# Side-chain swaps in a nanobody designed against Pal

The target was the peptidoglycan-associated lipoprotein Pal from Verrucomicrobiota.

Target sequence: MKVGPGEGPAAVPLAERSKRENMREDREAFKANTVYFDFDSAVVKKSEHSKIDKVASALKAQPTACVEIEGHCDERGTEEYNRALGERRALAVRDYLIQSGLAGDRIFTISYGEDKPAVPGHNEAAWAKNRRAEFILLLPK

Starting nanobody, numbered sequentially along the chain: EVQLVESGGGLVQTGDSLRLSCAASGSIPSDDPYAWFRQAPGKQRELVARVLYTGFTKYADFAKVRFTISRDTAKQTVYLQMSSLRPEDTAVYYCAVKKRGQYYWGQGTQVTVSS

The predicted pose of the binder on its target:
């Protein structure tokens, strides 16, 4: 399968995995800034922009910090489809941060697909809370 | 290192029930999904059922009615309750854990269903 350069978000260098592995996680710092998505969508809605702007500002104030963006989906669909959708969600949020002036090598992404729901349930209330991208603050050890 | 040890397999007759157990050890985060896969002779390994830490389950079509996956987080154990067994269920059954998008399997336990 070939991924073309396309007209989408600008290509940026991928962050190094070893740098990420040497950092300390803070899962609480940006919990209120979780980005939510509509069904089957990776579009970062305008109503979610202010949450990402706050993350960008906090990271600019802490030049040695990095961020990991976790992409998540609700239960509907296949594991493989949801892994890919979670990846697109994390990348969309990454692209927003880059357009806000953050260096790409400070941003890591991972997709958990449907594997780590925030809320259990087989209803829209649960699904809406599971369709999300979470921010994990990464600090030097 | 994650370690998964399956047990409970054996030779049974059509219509019988069996419960497979999978003991997990090592440094496994409690929020990783667990699954059962099976592989019949000459066939590819296929998903039977999976369970998330929230209790949410998914089943292959052949397993939806007859099999039940469950987990006991306190014992770090995953179960597969199989009922109304048929000869086509004959396979090696593998317990698996999904860590960061990748499945890791145990050694498997043989289930043989005679007609």
């Amino acid at each position: 399968m070939k991924v073309g350069p396309g007209e989408g978000p600008a290509a940026v260098p991928l962050a190094e995995r070893s740098k990420r592995e040497n950092m300390r996680e803070d899962r609480e710092a940006f919990k209120a800034n979780t980005v939510y998505f509509d069904f089957d969508s990776a579009v970062v809605k305008k109503s979610e922009h202010s949450k990402i702007d706050k993350v960008a500002s906090a990271l600019k104030a802490q030049p040695t910090a990095c961020v990991e963006i976790e992409g998540h989906c609700d239960e509907r669909g296949t594991e493989e489809y949801n892994r890919a959708l979670g990846e697109r969600r994390a990348l969309a949020v990454r692209d927003y941060l880059i357009q806000s002036g953050l260096a790409g090598d400070r941003i890591f992404t991972i997709s958990y697909g449907e594997d780590k729901p925030a809320v259990p349930g087989h209803n829209e209330a649960a699904w809406a809370k599971n369709r999300r991208a979470e921010f994990i603050l990464l600090l030097p050890k | 290192e994650v370690q998964l040890v399956e047990s409970g397999g054996g030779l049974v007759q059509t219509g019988d029930s069996l419960r497979l157990s999978c003991a997990a050890s090592g440094s496994i985060p409690s929020d990783d999904p667990y699954a059962w896969f099976r592989q019949a002779p000459g066939k590819q390994r296929e998903l039977v059922a999976r369970v998330l830490y929230t209790g949410f389950t998914k089943y292959a079509d052949f397993a939806k009615v007859r099999f039940t996956i469950s987990r006991d987080t306190a014992k770090q154990t995953v179960y597969l309750q199989m009922s109304s067994l048929r000869p086509e269920d004959t396979a090696v059954y593998y317990c698996a854990v999904k860590k960061r998008g990748q499945y890791y399997w145990g050694q498997g336990t043989q289930v043989t269903v005679s007609s």

Nothing was measured experimentally; all structures and effects on binding were computed predictions.

## 1. R50->W

The first round replaced binder R50 in CDR2, which lay against Pal E79 and formed salt bridges with E79, E114 and D115. Judged against the starting design, R50->W conferred greatly diminished predicted binding. The variant could not be placed reliably on Pal, probably because this acidic cluster needed a positive partner and accommodated a bulky, neutral ring poorly.

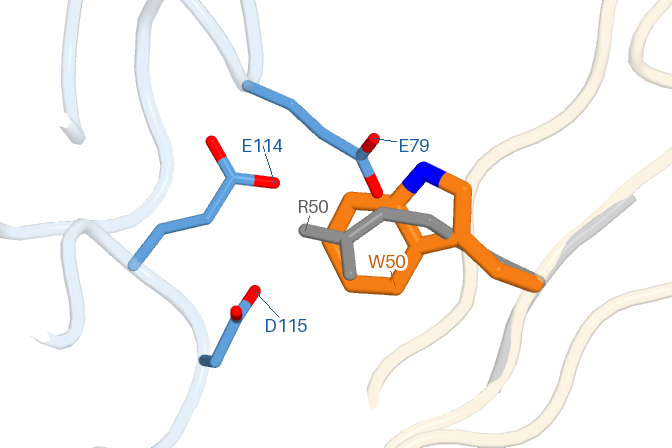
R50->W overlaid on the earlier pose, with the old side chain gray, the new one orange and Pal E79, E114 and D115 blue. Each close-up shows one of several predicted models, with close polar atoms joined by dashes; the discussion ignores those that don't recur across predictions.

## 2. T54->F

Binder T54, in CDR2, rested against Pal P120. Compared with the starting design, the binder carrying T54->F showed a loss of predicted affinity. No dependable binding geometry emerged; phenylalanine may have been too large to sit beside this loop.

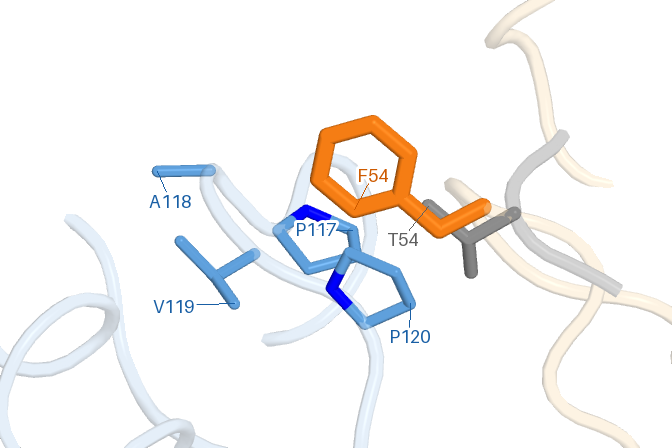
T54->F overlaid on the earlier pose, beside Pal P117, A118, V119 and P120.

## 3. Y53->R

Binder Y53, in CDR2, lay against Pal K116 and P117 and hydrogen-bonded to the P117 backbone. In the predictions, Y53->R appeared to compromise binding. The resulting placement was uncertain, but the swap plausibly cost aromatic packing against proline while bringing positive charge near Pal K116.

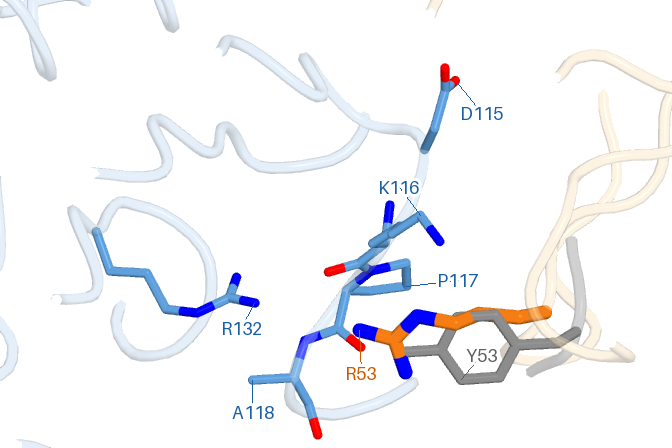
Y53->R overlaid on the earlier pose, near Pal D115, K116, P117 and R132.

## 4. Q102->E

This round evaluated Q102->E in the binder's CDR3, where glutamine had no persistent contact with Pal. The variant was predicted to bind about as strongly as the starting design, which was retained. Glutamate also found no lasting partner, which probably explained the tolerance.

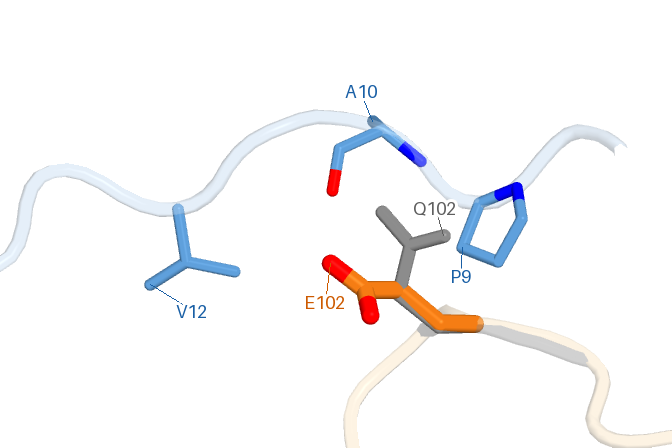
Q102->E near Pal P9, A10 and V12, with the earlier binder overlaid on the new pose.

## 5. K58->R

Binder K58, in CDR2, hydrogen-bonded to the backbones of Pal E75 and G77 and formed a salt bridge with E114. Predicted affinity after K58->R was greatly improved, and the swap was carried forward. Arginine preserved these interactions and also packed against Pal E114. Its broad, flat guanidinium group probably spanned the backbone and carboxylate partners better than lysine's amine.

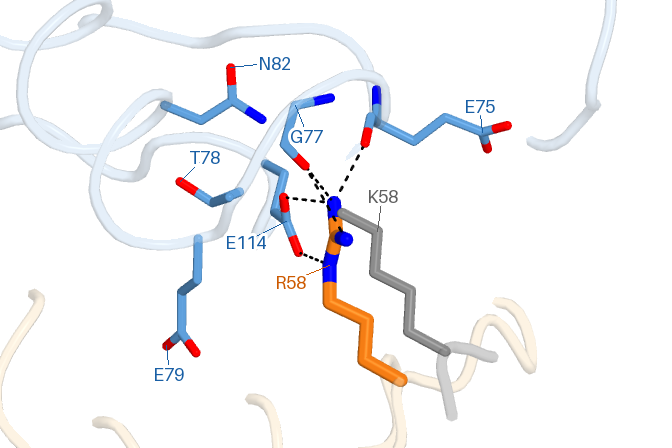
K58->R among Pal E75, G77, T78 and E114.

## 6. G101->I

Binder G101, in CDR3, only grazed Pal S111 and Y112. Relative to the best design so far, the predicted outcome of G101->I was essentially neutral, and the swap was not kept. Isoleucine packed against Pal I110, but binder K98 lost its packing against Pal D115, and binder Y103 its hydrogen bond to Pal E79. These changes may have cancelled out.

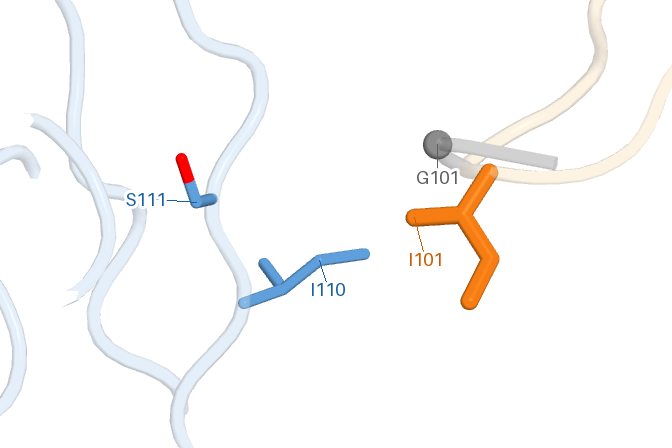
G101->I beside Pal I110 and S111.

## 7. R100->F

Binder R100, in CDR3, formed a salt bridge with Pal E68 and lay against I110, close to the similarly charged Pal R20. Judged against the best design so far, R100->F conferred much weaker predicted binding. No reliable complex was obtained. Losing the salt bridge and a flexible chain probably outweighed any relief of repulsion.

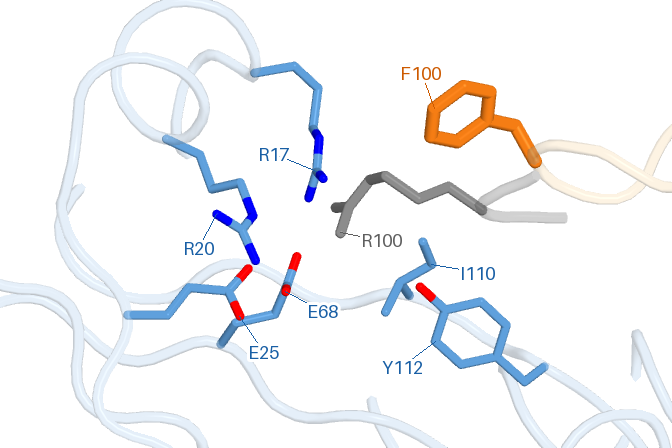
R100->F near Pal R20, E68, I110 and Y112.

## 8. D31->N

Binder D31, in CDR1, engaged Pal K116 through packing and a salt bridge. In comparison to the best design so far, the binder carrying D31->N showed a large loss of predicted affinity. Asparagine still lay against the lysine, with a hydrogen bond replacing the salt bridge. This modest change did not by itself explain so large a loss.

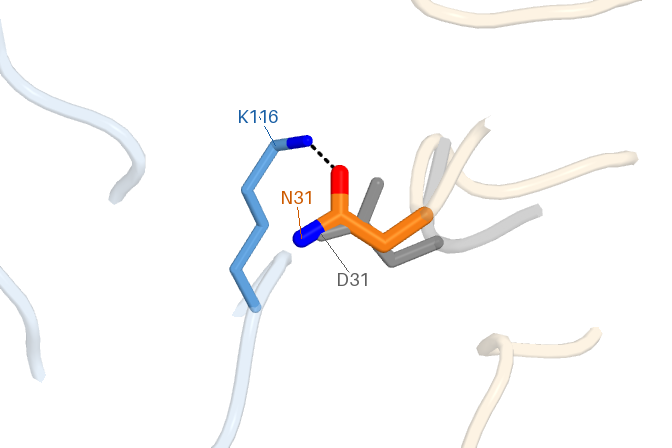
D31->N beside Pal K116.

## 9. P33->K

Binder P33, in CDR1, sat against Pal D115. In the predictions, P33->K appeared to compromise binding severely. The variant had no well-defined position on Pal, despite offering a positive charge to an acidic region. Proline's compact shape or its restraint of the loop may have mattered more.

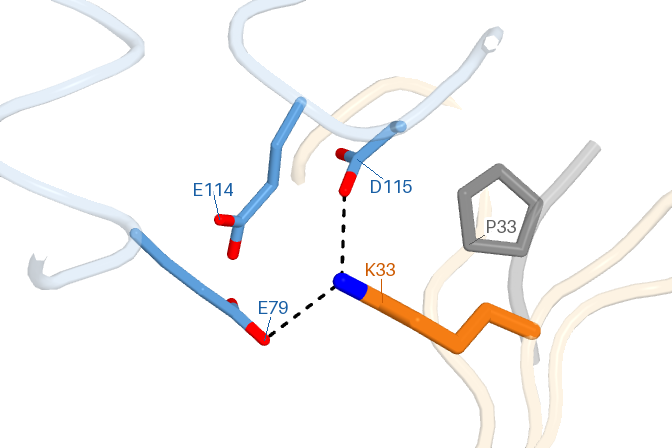
P33->K near Pal E79, E114 and D115.

## 10. Y53->W

This round evaluated Y53->W, replacing the binder tyrosine that contacted Pal K116 and P117. The variant was predicted to bind more strongly than the best design so far, and the swap was retained alongside K58->R. Tryptophan kept the hydrogen bond to the Pal P117 backbone and lay across P117, V119 and P120. Wider coverage of this nonpolar loop probably outweighed the loss of packing against Pal K116 and between binder F56 and Pal H122.

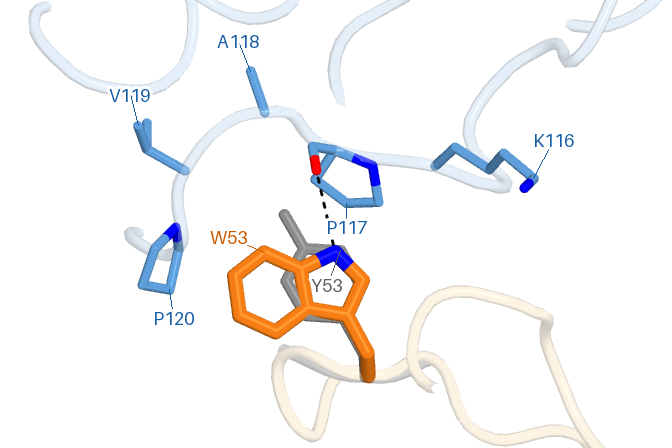
Y53->W beside Pal K116, P117, V119 and P120, with the earlier binder overlaid on the new pose.

## 11. Y104->W

Binder Y104, in CDR3, touched V3 near the N-terminus of Pal. Predicted affinity after Y104->W was about unchanged, so tyrosine stayed. Tryptophan made no persistent contact, suggesting that the interaction with Pal V3 had contributed little.

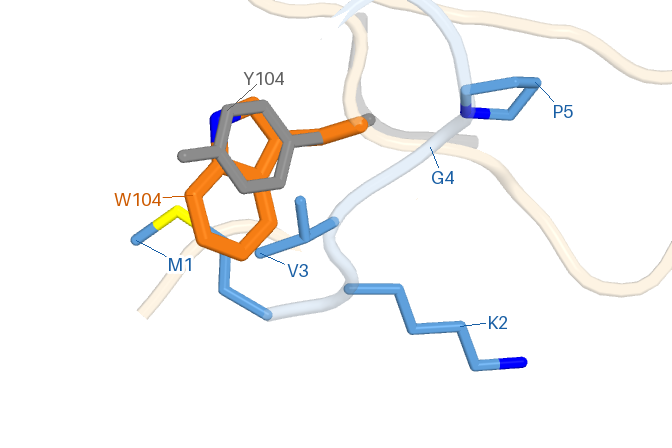
Y104->W near Pal residues M1 to P5.

## 12. P33->H

This swap put histidine in place of the binder proline that rested against Pal D115. With the best design so far as the reference, the predicted outcome of P33->H was a large loss. As with lysine, the binding geometry was uncertain, consistent with a position suited to a small, rigid residue.

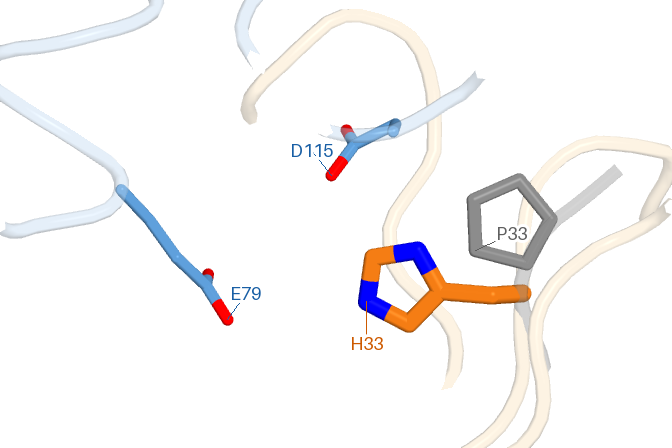
P33->H near Pal E79 and D115.

## 13. G101->N

At this stage, binder G101 made only marginal contact with Pal G8, P9 and Y112. Judged against the best design so far, G101->N conferred improved predicted binding and was carried forward. Asparagine packed against Pal R83 and hydrogen-bonded to both R83 and the S111 backbone. These polar bonds, unavailable to an isoleucine side chain, probably accounted for the gain, even though binder K98 now lay near the like charge of Pal R83.

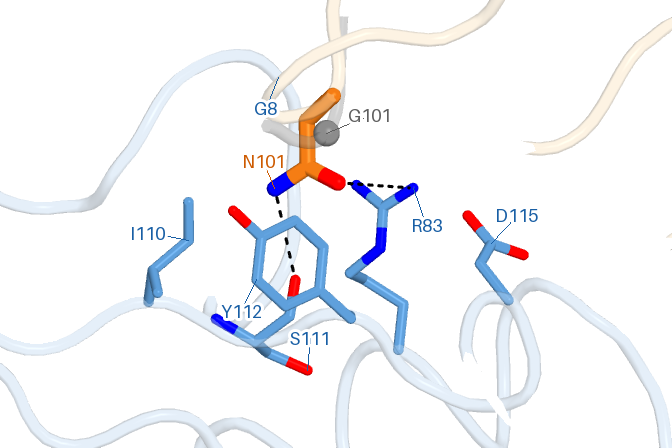
G101->N among Pal R83, I110, S111 and Y112.

## 14. R100->M

Binder R100 now lay against Pal I110 and the positively charged R20, while still pairing with E68. Compared with the best design so far, the binder carrying R100->M showed a loss of predicted affinity. Methionine retained only the packing against Pal I110, suggesting that nonpolar contact alone could not replace arginine's salt bridge and reach.

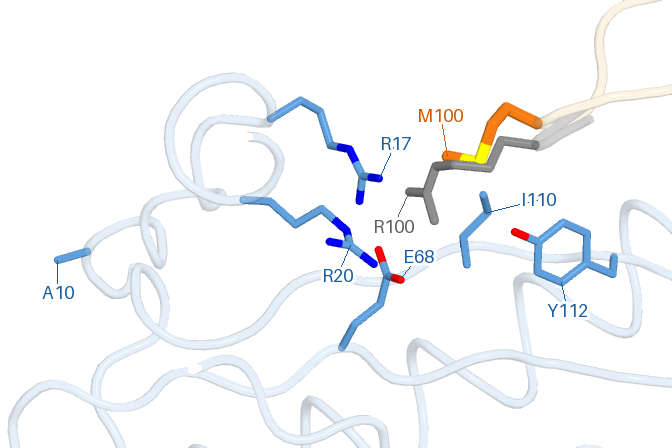
R100->M near Pal R20, E68 and I110.

## 15. Q102->E

Q102->E was evaluated again in the updated binder, whose glutamine still lacked a stable partner on Pal. The variant was expected to bind about as strongly as the best design so far and was not adopted. Glutamate again formed no lasting contact, consistent with a peripheral position.

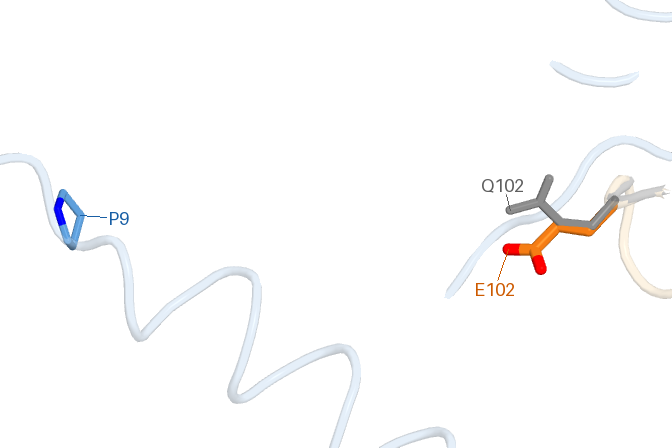
Q102->E near Pal P9.

## 16. R100->G

This swap removed the binder side chain that contacted Pal R20, E68 and I110. In the predictions, R100->G appeared to weaken binding greatly. Glycine merely brushed Pal Y112, and binder N101 lost its hydrogen bond to the Pal S111 backbone. Lost packing and a looser loop may explain why glycine fared worse than methionine.

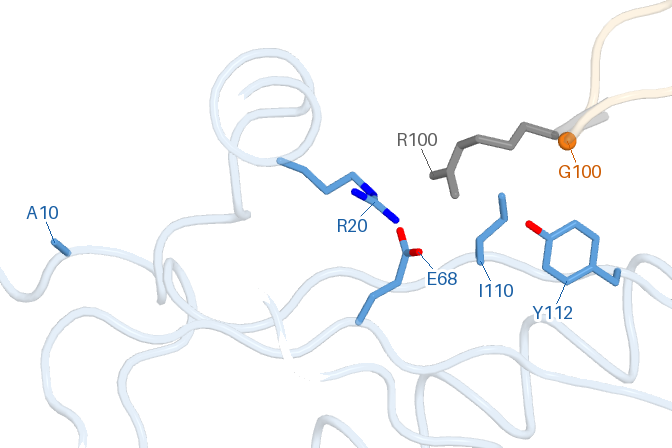
R100->G near Pal R20, E68, I110 and Y112.

## 17. D31->T

Binder D31 still lay against Pal K116 and formed a salt bridge with it. Predicted affinity after D31->T was essentially unchanged from the best design so far, and aspartate was retained. Threonine hydrogen-bonded to the lysine, suggesting that a negative charge was dispensable here. Asparagine had also made such a bond, so the contacts did not explain their different outcomes.

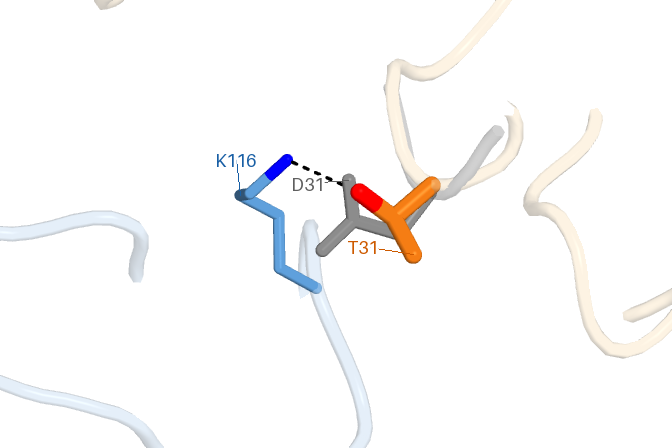
D31->T beside Pal K116.

## The resulting design and the preferences of Pal

The best design overall carried Y53->W + K58->R + G101->N. It was predicted to bind far better than the starting nanobody, and its interface was modelled with confidence.

Final sequence: EVQLVESGGGLVQTGDSLRLSCAASGSIPSDDPYAWFRQAPGKQRELVARVLWTGFTRYADFAKVRFTISRDTAKQTVYLQMSSLRPEDTAVYYCAVKKRNQYYWGQGTQVTVSS

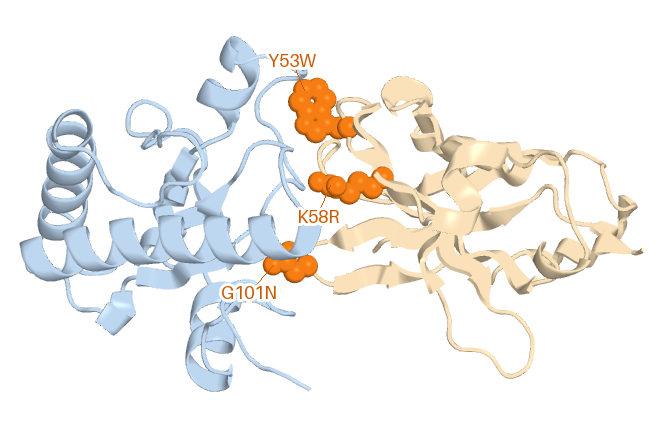
The final complex, with Pal pale blue, the binder pale orange and the side chains from Y53->W + K58->R + G101->N as orange spheres.

The predictions favored positive charge against the acidic patch formed by Pal E79, E114 and D115. The binder supplied it through R50, the untested K98 and position 58, where arginine gave the largest gain. Along the Pal loop from P117 to P120, they favored a broad aromatic hydrogen-bond donor, tryptophan, at binder position 53, with the smaller threonine at 54. In CDR3, they favored arginine at 100 to reach Pal E68 and I110, and a short polar asparagine at 101 to bond with Pal R83 and S111. In CDR1, they favored proline at 33 and either aspartate or threonine at 31, facing Pal K116.

The swaps at binder positions 102 and 104 made little predicted difference. The changes to avoid, according to the predictions, were tryptophan at 50, arginine at 53, phenylalanine at 54, asparagine at 31, larger residues at 33 and uncharged replacements at 100.